The site on this Rieske (2Fe-2S) protein posed a mixed chemical problem. Aromatic rings and a proline offered nonpolar surface, but they lay among charged side chains and polar backbone groups, which are costly to strip of water unless given new partners. The binder was a nanobody, numbered here sequentially along its chain, as is the target. All structures and binding changes below came from a computational model's predictions, and none was observed experimentally.

Target sequence: MSAGWIKAAPARKVKERFGLGIKLNGLSIALFRHGGKVYALKNRCSHQGAPIHDGYVKEGYAVCPHHQWQFRLSDGAFINNEHIKLPTYPVREEDGIIYILLDNNRNEE

Starting nanobody: QVQLVESGGGLVQAGGSLRLSCAASGFTTRIDVMAWYRQAPGKEREWVAAIISDDGETKYADSVKGRFTISRDNAKNTVYLQMNSLKPEDTAVYYCYVDAKNQYWGQGTQVTVSA

Predicted complex (target, then binder):
């Protein structure tokens, strides 16, 4: 795995529908599986820090159960105002392992 | 018309048990998720447990793991919350929640756990 990619979790632990919370280099991250693909968002559904990983997937959104806020898995956009976004992270699934890129290395394209 | 009717609340001593029920009726769309929430006096409503209708997968807030069990009778569209080893901190109004096409809330049932 190239520089910047960090081993996050076994792929088998990220099931469809419910999220998985992890800690990675001091960051709290929520993982969700939707249609076989894994997505990673910062694990916070409000400015008060409630964990979004307690939620579930509905139609491409992570639904946070704490205030029923919905954030699009692909880019973190809040359903009621797309200018509000949770940070998201690139994800790779390779040989049964989920990897996350914490420092987005777009310069190597 | 959609209705969510909770029952089974009451007064119980610490260490005791209660079983809550929520009967869901009047839904014309498929129920996707059923859940329990609670709200203690002066606090925001907080999530307790959820169950996925299709496969019965469950998830719990950390504060209730190992003590509470959510379950569902799909034939009756009824969700249950078995609450064991109750603590005074569990004192709250407990609300049933359903996510289908829309999100629906019951009116709540009071649970009081005395020391």
């Amino acid at each position: 795995m190239s520089a910047g990619w960090i081993k996050a979790a076994p792929a088998r632990k990220v099931k469809e529908r419910f999220g998985l919370g992890i800690k990675l280099n001091g960051l709290s991250i929520a993982l969700f599986r939707h249609g076989g693909k894994v997505y990673a968002l910062k694990n916070r559904c409000s400015h008060q820090g409630a964990p979004i990983h307690d939620g579930y997937v509905k139609e491409g959104y992570a639904v946070c159960p704490h205030h029923q806020w919905q954030f699009r898995l692909s880019d973190g956009a809040f359903i009621n105002n797309e200018h509000i976004k949770l940070p998201t992270y690139p994800v790779r699934e390779e040989d049964g392992i989920i990897y996350i890129l914490l420092d987005n290395n777009r310069n190597e394209e | 018309q959609v209705q969510l009717v909770e029952s089974g609340g009451g007064l119980v001593q610490a260490g005791g048990s209660l079983r809550l029920s929520c009967a869901a009726s009047g839904f014309t769309t498929r129920i996707d998720v059923m859940a329990w929430y609670r709200q203690a006096p002066g606090k925001e409503r907080e999530w307790v447990a959820a169950i996925i209708s299709d496969d019965g997968e469950t998830k719990y807030a950390d504060s209730v793991k190992g003590r509470f069990t959510i379950s569902r009778d799909n034939a009756k569209n009824t969700v249950y919350l078995q609450m064991n080893s109750l603590k005074p901190e569990d004192t709250a109004v407990y609300y049933c929640y359903v996510d289908a096409k829309n999100q629906y809330w019951g009116q709540g049932t009071q649970v009081t756990v005395s020391a």

At the start, the binder's CDR2 lay against target Phe18, CDR1 met Arg17 and Tyr56, and CDR3 reached Tyr56, Lys58 and Gln68. Framework residues Tyr37 and Trp47 covered target Pro65. Each round altered the template, meaning the best design up to that point.

## Round 1: CDR2 and position 97

With proline in place of Ala50, tryptophan in place of Thr58, arginine in place of Lys59 and isoleucine in place of Tyr97, the binder was predicted to bind far less avidly. The old residues had touched target Phe18, Asp54, Tyr56 and Gln68, among others. The variant could not be placed reliably on the target, so no single substitution could be blamed.

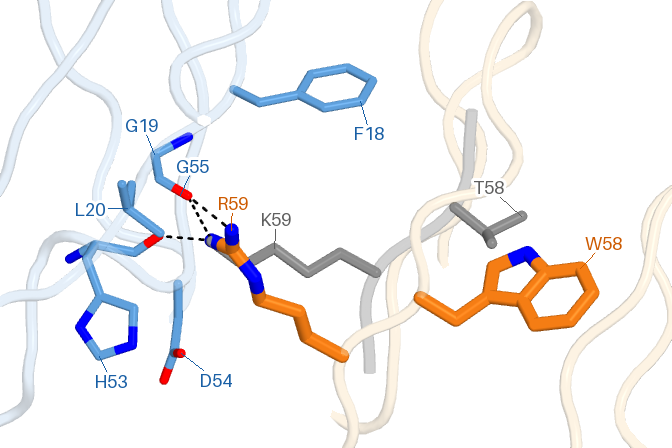
Arginine in place of Lys59 and tryptophan in place of Thr58 near target Phe18, Gly19 and Asp54, with old side chains gray, new ones orange and target residues blue. Dashes in these pictures mark polar contacts in a single prediction; a bond that most other predictions lack is treated as absent in the text.

## Round 2: position 59

A variant with only arginine in place of Lys59 was built from the template and was predicted to be the weaker binder. Arginine kept the contact with target Phe18 and the hydrogen bond to the Gly19 backbone, but lost the His53 backbone bond and the contact with target Asp54. Its broader charged group may have fitted these surroundings less well, although binder Asp54 gained a salt bridge to target Arg17.

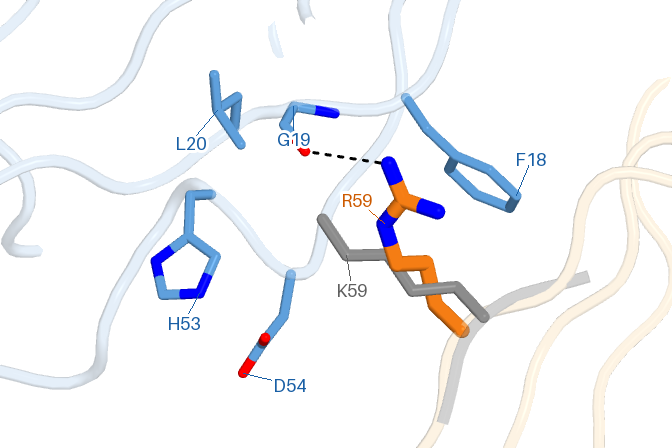
Arginine in place of Lys59, beside target Phe18, Gly19, His53 and Asp54.

## Round 3: CDR1 and CDR3

In terms of predicted binding, serine in place of Asp32, alanine in place of Val33, arginine in place of Lys101 and tyrosine in place of Gln103 were together a large step backward. Asp32 had paired with target Arg17, Val33 had rested on Tyr56 and Gln103 on Gln68. No dependable complex emerged, leaving the cause unresolved.

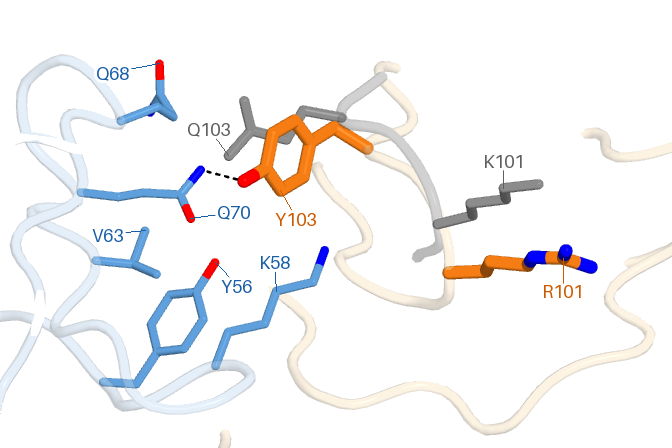
Tyrosine in place of Gln103 and arginine in place of Lys101, near target Lys58, Gln68 and Gln70.

## Round 4: position 50

Tyrosine in place of Ala50, in CDR2, drew a prediction of enhanced binding. Alanine had touched only target Phe18. Tyrosine lay against target Asp54, Tyr56 and Pro65 and hydrogen-bonded to the backbone of Asp54 and Gly55, apparently filling space while satisfying polar groups. Nearby, target Arg17 exchanged binder Asp32 for binder Asp54 as its partner, and binder Glu57 paired with target Lys15. This variant became the template.

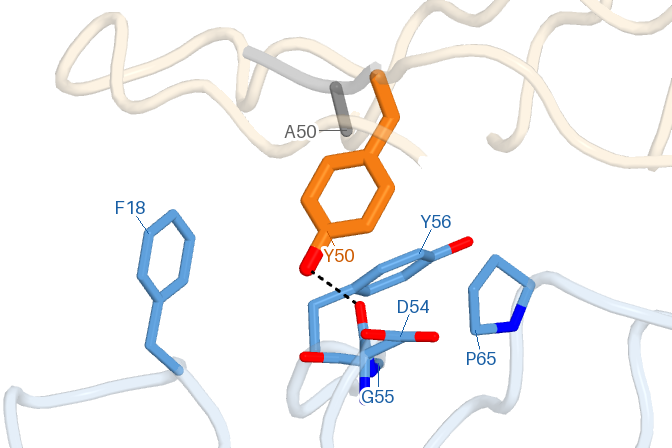
Tyrosine in place of Ala50, among target Phe18, Asp54, Gly55, Tyr56 and Pro65.

## Round 5: CDR2 and position 103

Alanine in place of Tyr50, valine in place of Ile52, alanine in place of Glu57 and glycine in place of Gln103 lowered the computed affinity. Position 50 gave up its backbone bonds and again touched only target Phe18, while the salt bridge to Lys15 vanished. Valine gained a contact with Arg17, and glycine had no lasting partner. Losing the tyrosine was a plausible cause, but this round did not isolate it.

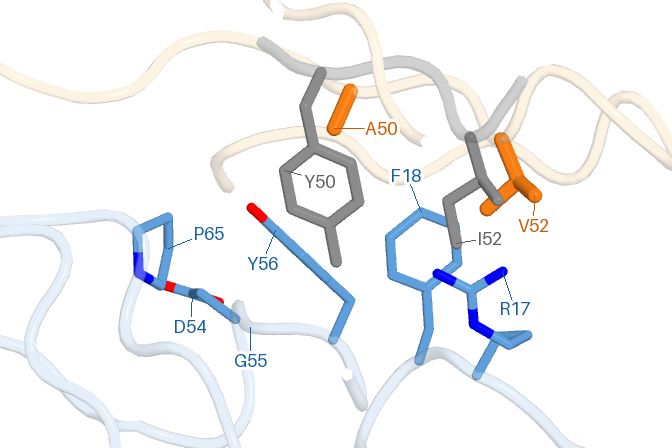
Alanine in place of Tyr50 and valine in place of Ile52, near target Arg17, Phe18, Tyr56 and Pro65.

## Round 6: along CDR2

For leucine in place of Ile52, glycine in place of Glu57, serine in place of Thr58 and arginine in place of Lys59, the model predicted improved binding. Leucine reached target Arg17 and Tyr56 as well as Phe18. Arginine touched Phe18 and held both backbone bonds, to Gly19 and His53, while glycine and serine only grazed Phe18. The Lys15 salt bridge was lost, but binder Asp32 rejoined target Arg17.

All four substitutions entered the template, with none earning individual credit. Arginine alone had been unfavorable in round 2, so it either depended on its new neighbors or was outweighed by them.

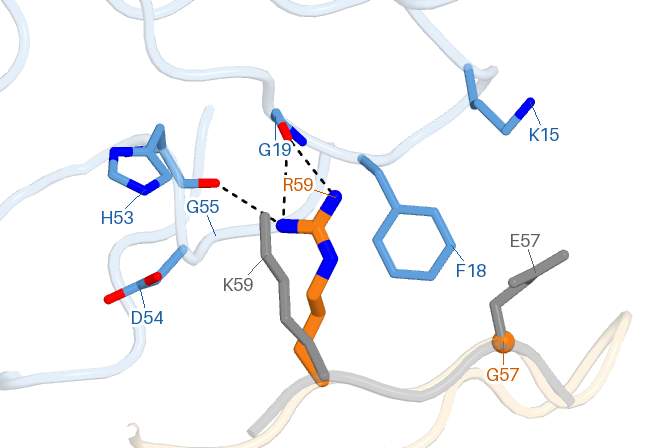
Arginine in place of Lys59 and glycine in place of Glu57, near target Lys15, Phe18, Gly19 and His53.

## Round 7: position 50

With alanine in place of Tyr50 as the only change, the binder was expected to hold the target far less tightly. Tyrosine had spanned target Phe18, Gly55, Tyr56 and Pro65 and made two backbone bonds, whereas alanine merely brushed Phe18. Binder Leu52 also lost target Tyr56, and binder Asp54 lost Arg17, suggesting that the ring helped position the surrounding loop.

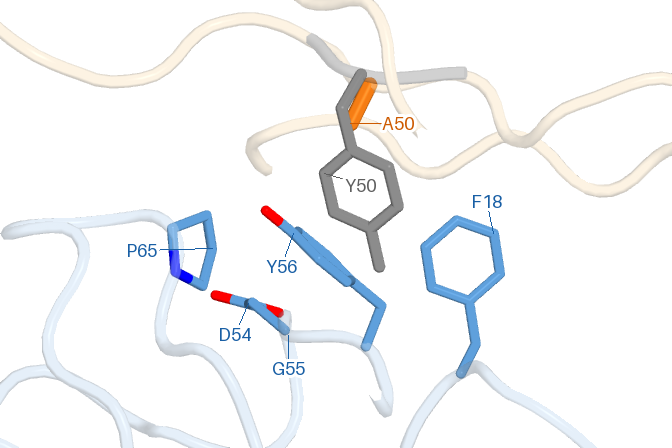
Alanine in place of Tyr50, facing target Phe18, Gly55, Tyr56 and Pro65.

## Round 8: position 99

The variant with tyrosine in place of Asp99, in CDR3, was modelled as a much weaker binder than the template. Aspartate had formed a salt bridge with target Lys58 and a hydrogen bond with Tyr56. Tyrosine still lay against Lys58 but made neither bond, and binder Asp32 switched from target Arg17 to Lys58. Binder Tyr37 also lost packing against Pro65 and Gln68. A compact carboxylate seemed to suit this spot better than a bulky neutral ring.

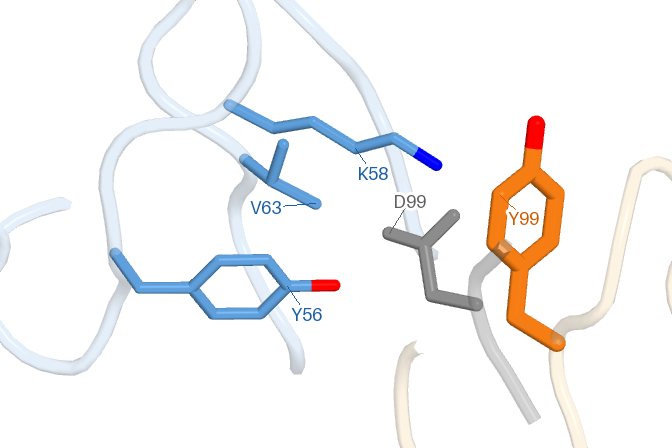
Tyrosine in place of Asp99, beside target Tyr56, Lys58 and Val63.

## Round 9: position 50

For predicted binding, methionine in place of Tyr50 was a major setback. Methionine still touched target Gly55, Tyr56 and Pro65, but lost Phe18 and both backbone hydrogen bonds. Nonpolar bulk alone therefore appeared insufficient, though the comparison could not separate the value of the ring from that of its hydroxyl.

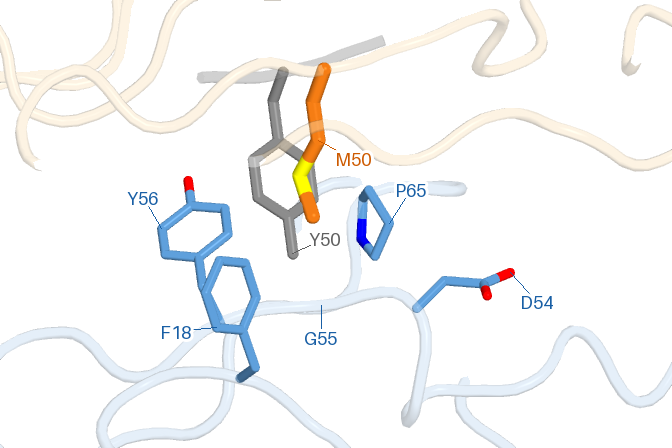
Methionine in place of Tyr50, among target Phe18, Gly55, Tyr56 and Pro65.

## Round 10: CDR1 and CDR2

This round looked at serine in place of Asp32, arginine in place of Leu52, proline in place of Asp54 and alanine in place of Gly57. The predicted call was reduced binding. Both aspartates had formed salt bridges with target Arg17, and neither replacement did. Arginine kept leucine's contacts but brought a positive charge beside Arg17, while alanine settled against Phe18. Poorer charge matching was a likely, unisolated explanation.

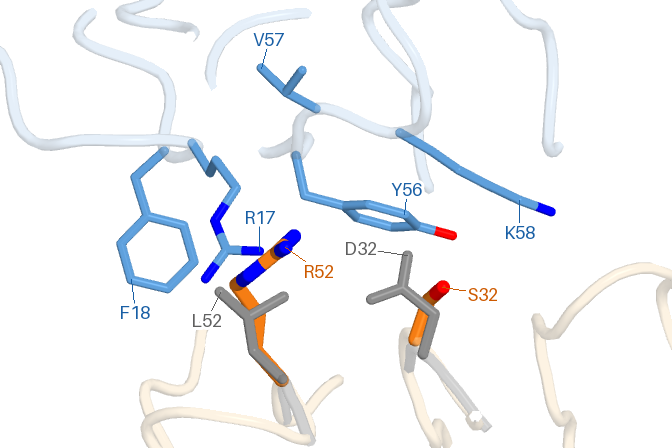
Arginine in place of Leu52 and serine in place of Asp32, near target Arg17, Phe18, Tyr56 and Lys58.

## Round 11: position 55

Threonine in place of Asp55, in CDR2, raised the predicted affinity and was carried into the template. Neither residue touched the target consistently, and the only contact change was the loss of binder Arg59's bond to the target His53 backbone. The contacts did not explain the gain.

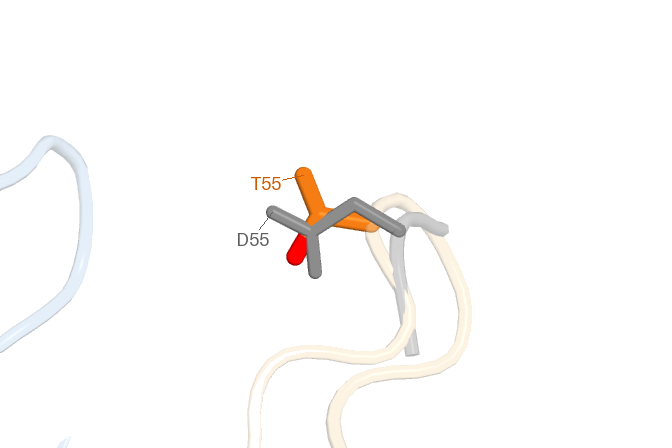
Threonine in place of Asp55, with no target residue close enough to be drawn.

## Round 12: CDR2 and position 101

The model's prediction for alanine in place of Tyr50, threonine in place of Ser58, lysine in place of Arg59 and arginine in place of Lys101 was severely impaired binding. Lysine bonded to the target Gly19 and His53 backbone, and position 101 gained a backbone bond to Lys58. Position 50, however, lost all steady contact. The result resembled round 7, suggesting that added peripheral bonds could not make up for the tyrosine.

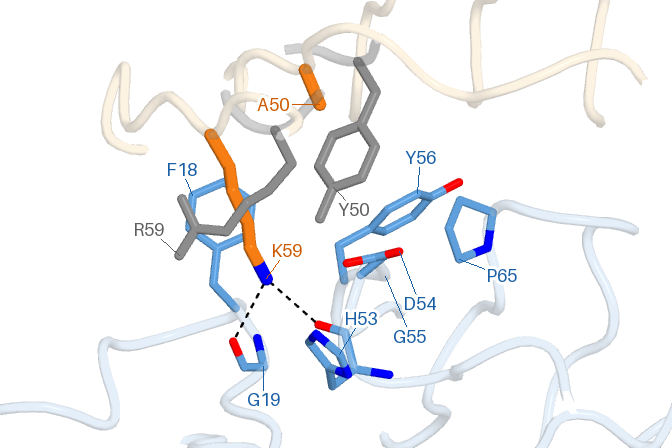
Lysine in place of Arg59 and alanine in place of Tyr50, near target Phe18, Gly19, His53 and Tyr56.

## Round 13: position 33

With tyrosine in place of Val33, in CDR1, the binder was predicted to bind much less avidly. Both side chains rested on target Tyr56, so the larger one found no new partner, while binder Tyr50 lost its packing against target Gly55. Crowding was possible, but these modest contact changes did not fully account for so large a drop.

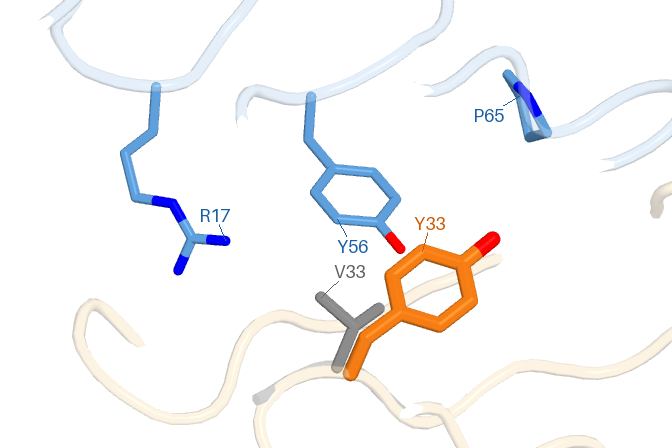
Tyrosine in place of Val33, near target Arg17, Tyr56 and Pro65.

## Round 14: position 52

Built from the template, the variant with aspartate in place of Leu52 was the weaker binder by prediction. Aspartate kept target Phe18 and formed a salt bridge with Arg17, but binder Asp32 lost its own bridge to that residue, and position 52 no longer reached Tyr56. In effect, nonpolar contact seemed to have been spent on moving an existing charge pair.

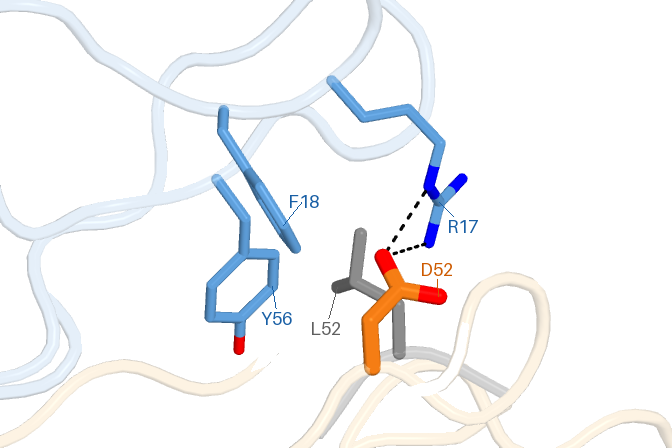
Aspartate in place of Leu52, beside target Arg17, Phe18 and Tyr56.

## Round 15: position 52

In computed binding, proline in place of Leu52 was a step down from the template. Proline touched target Phe18 but neither Arg17 nor Tyr56. As with aspartate, binder Arg59 regained its bond to the target His53 backbone without rescuing the result. Both shorter residues missed Tyr56, suggesting that leucine's reach mattered.

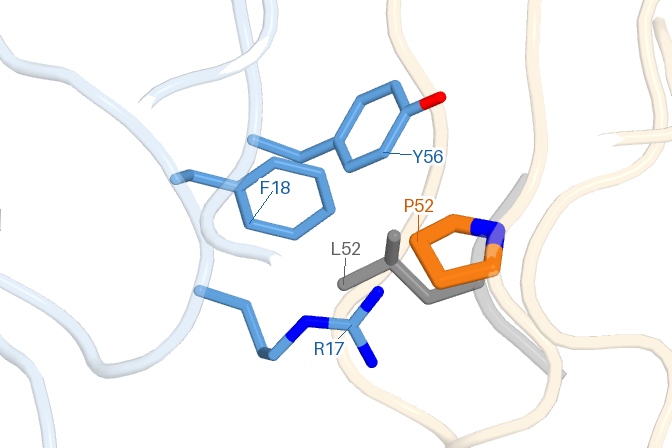
Proline in place of Leu52, beside target Arg17, Phe18 and Tyr56.

## Round 16: position 97

For threonine in place of Tyr97, in CDR3, the prediction was reduced binding. The ring had lain against target Gln68, which threonine scarcely reached. Binder Gln103 picked up a contact with Gln68, but apparently did not replace the broad aromatic surface.

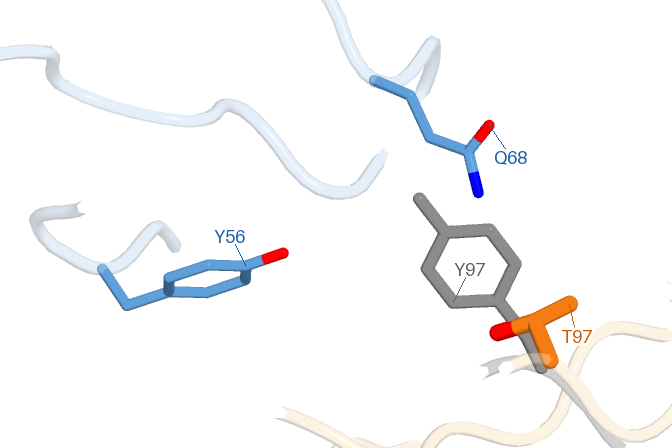
Threonine in place of Tyr97, near target Tyr56 and Gln68.

## The resulting design

The best design came from round 11 and was predicted to bind far better than the start, with a confidently modelled interface. It carried Tyr50, Leu52, Thr55, Gly57, Ser58 and Arg59 as its new residues, all in CDR2.

Final nanobody: QVQLVESGGGLVQAGGSLRLSCAASGFTTRIDVMAWYRQAPGKEREWVAYILSDTGGSRYADSVKGRFTISRDNAKNTVYLQMNSLKPEDTAVYYCYVDAKNQYWGQGTQVTVSA

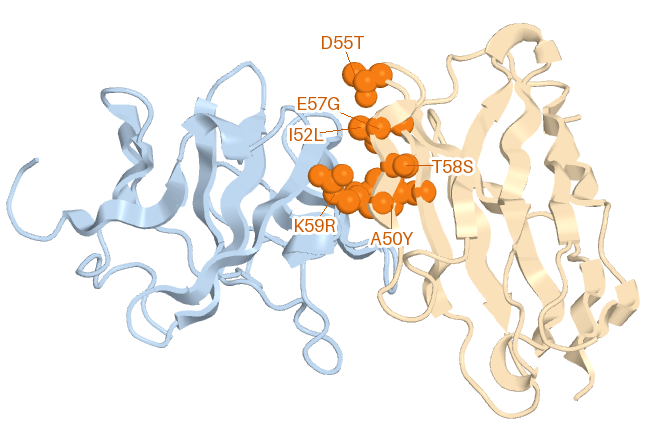
The whole final complex, with the target pale blue, the binder pale orange and side chains that differ from the start as orange spheres.

## What the target asked of a binder

Above all, the predictions favored tyrosine at binder position 50, covering target Phe18, Gly55, Tyr56 and Pro65 while hydrogen-bonding to the backbone. They also favored aspartate at 99 for target Lys58 and Tyr56, leucine at 52 to span Arg17, Phe18 and Tyr56, a compact valine at 33, and a tyrosine ring at 97 against Gln68. Threonine was preferred to aspartate at 55 for reasons unknown, and the value of arginine at 59 remained uncertain.

Binder Asp32 and Asp54 paired with target Arg17 but were never replaced singly. Framework Tyr37 and Trp47, against target Pro65, and Ala100, bonded through backbone to Lys58, completed the interface untested.

The predictions argued against alanine or methionine at 50, tyrosine at 33 or 99, aspartate or proline at 52, and threonine at 97. Overall, they favored side chains that fitted the aromatic patch closely and satisfied its polar groups, over added bulk or a salt bridge bought at the expense of packing.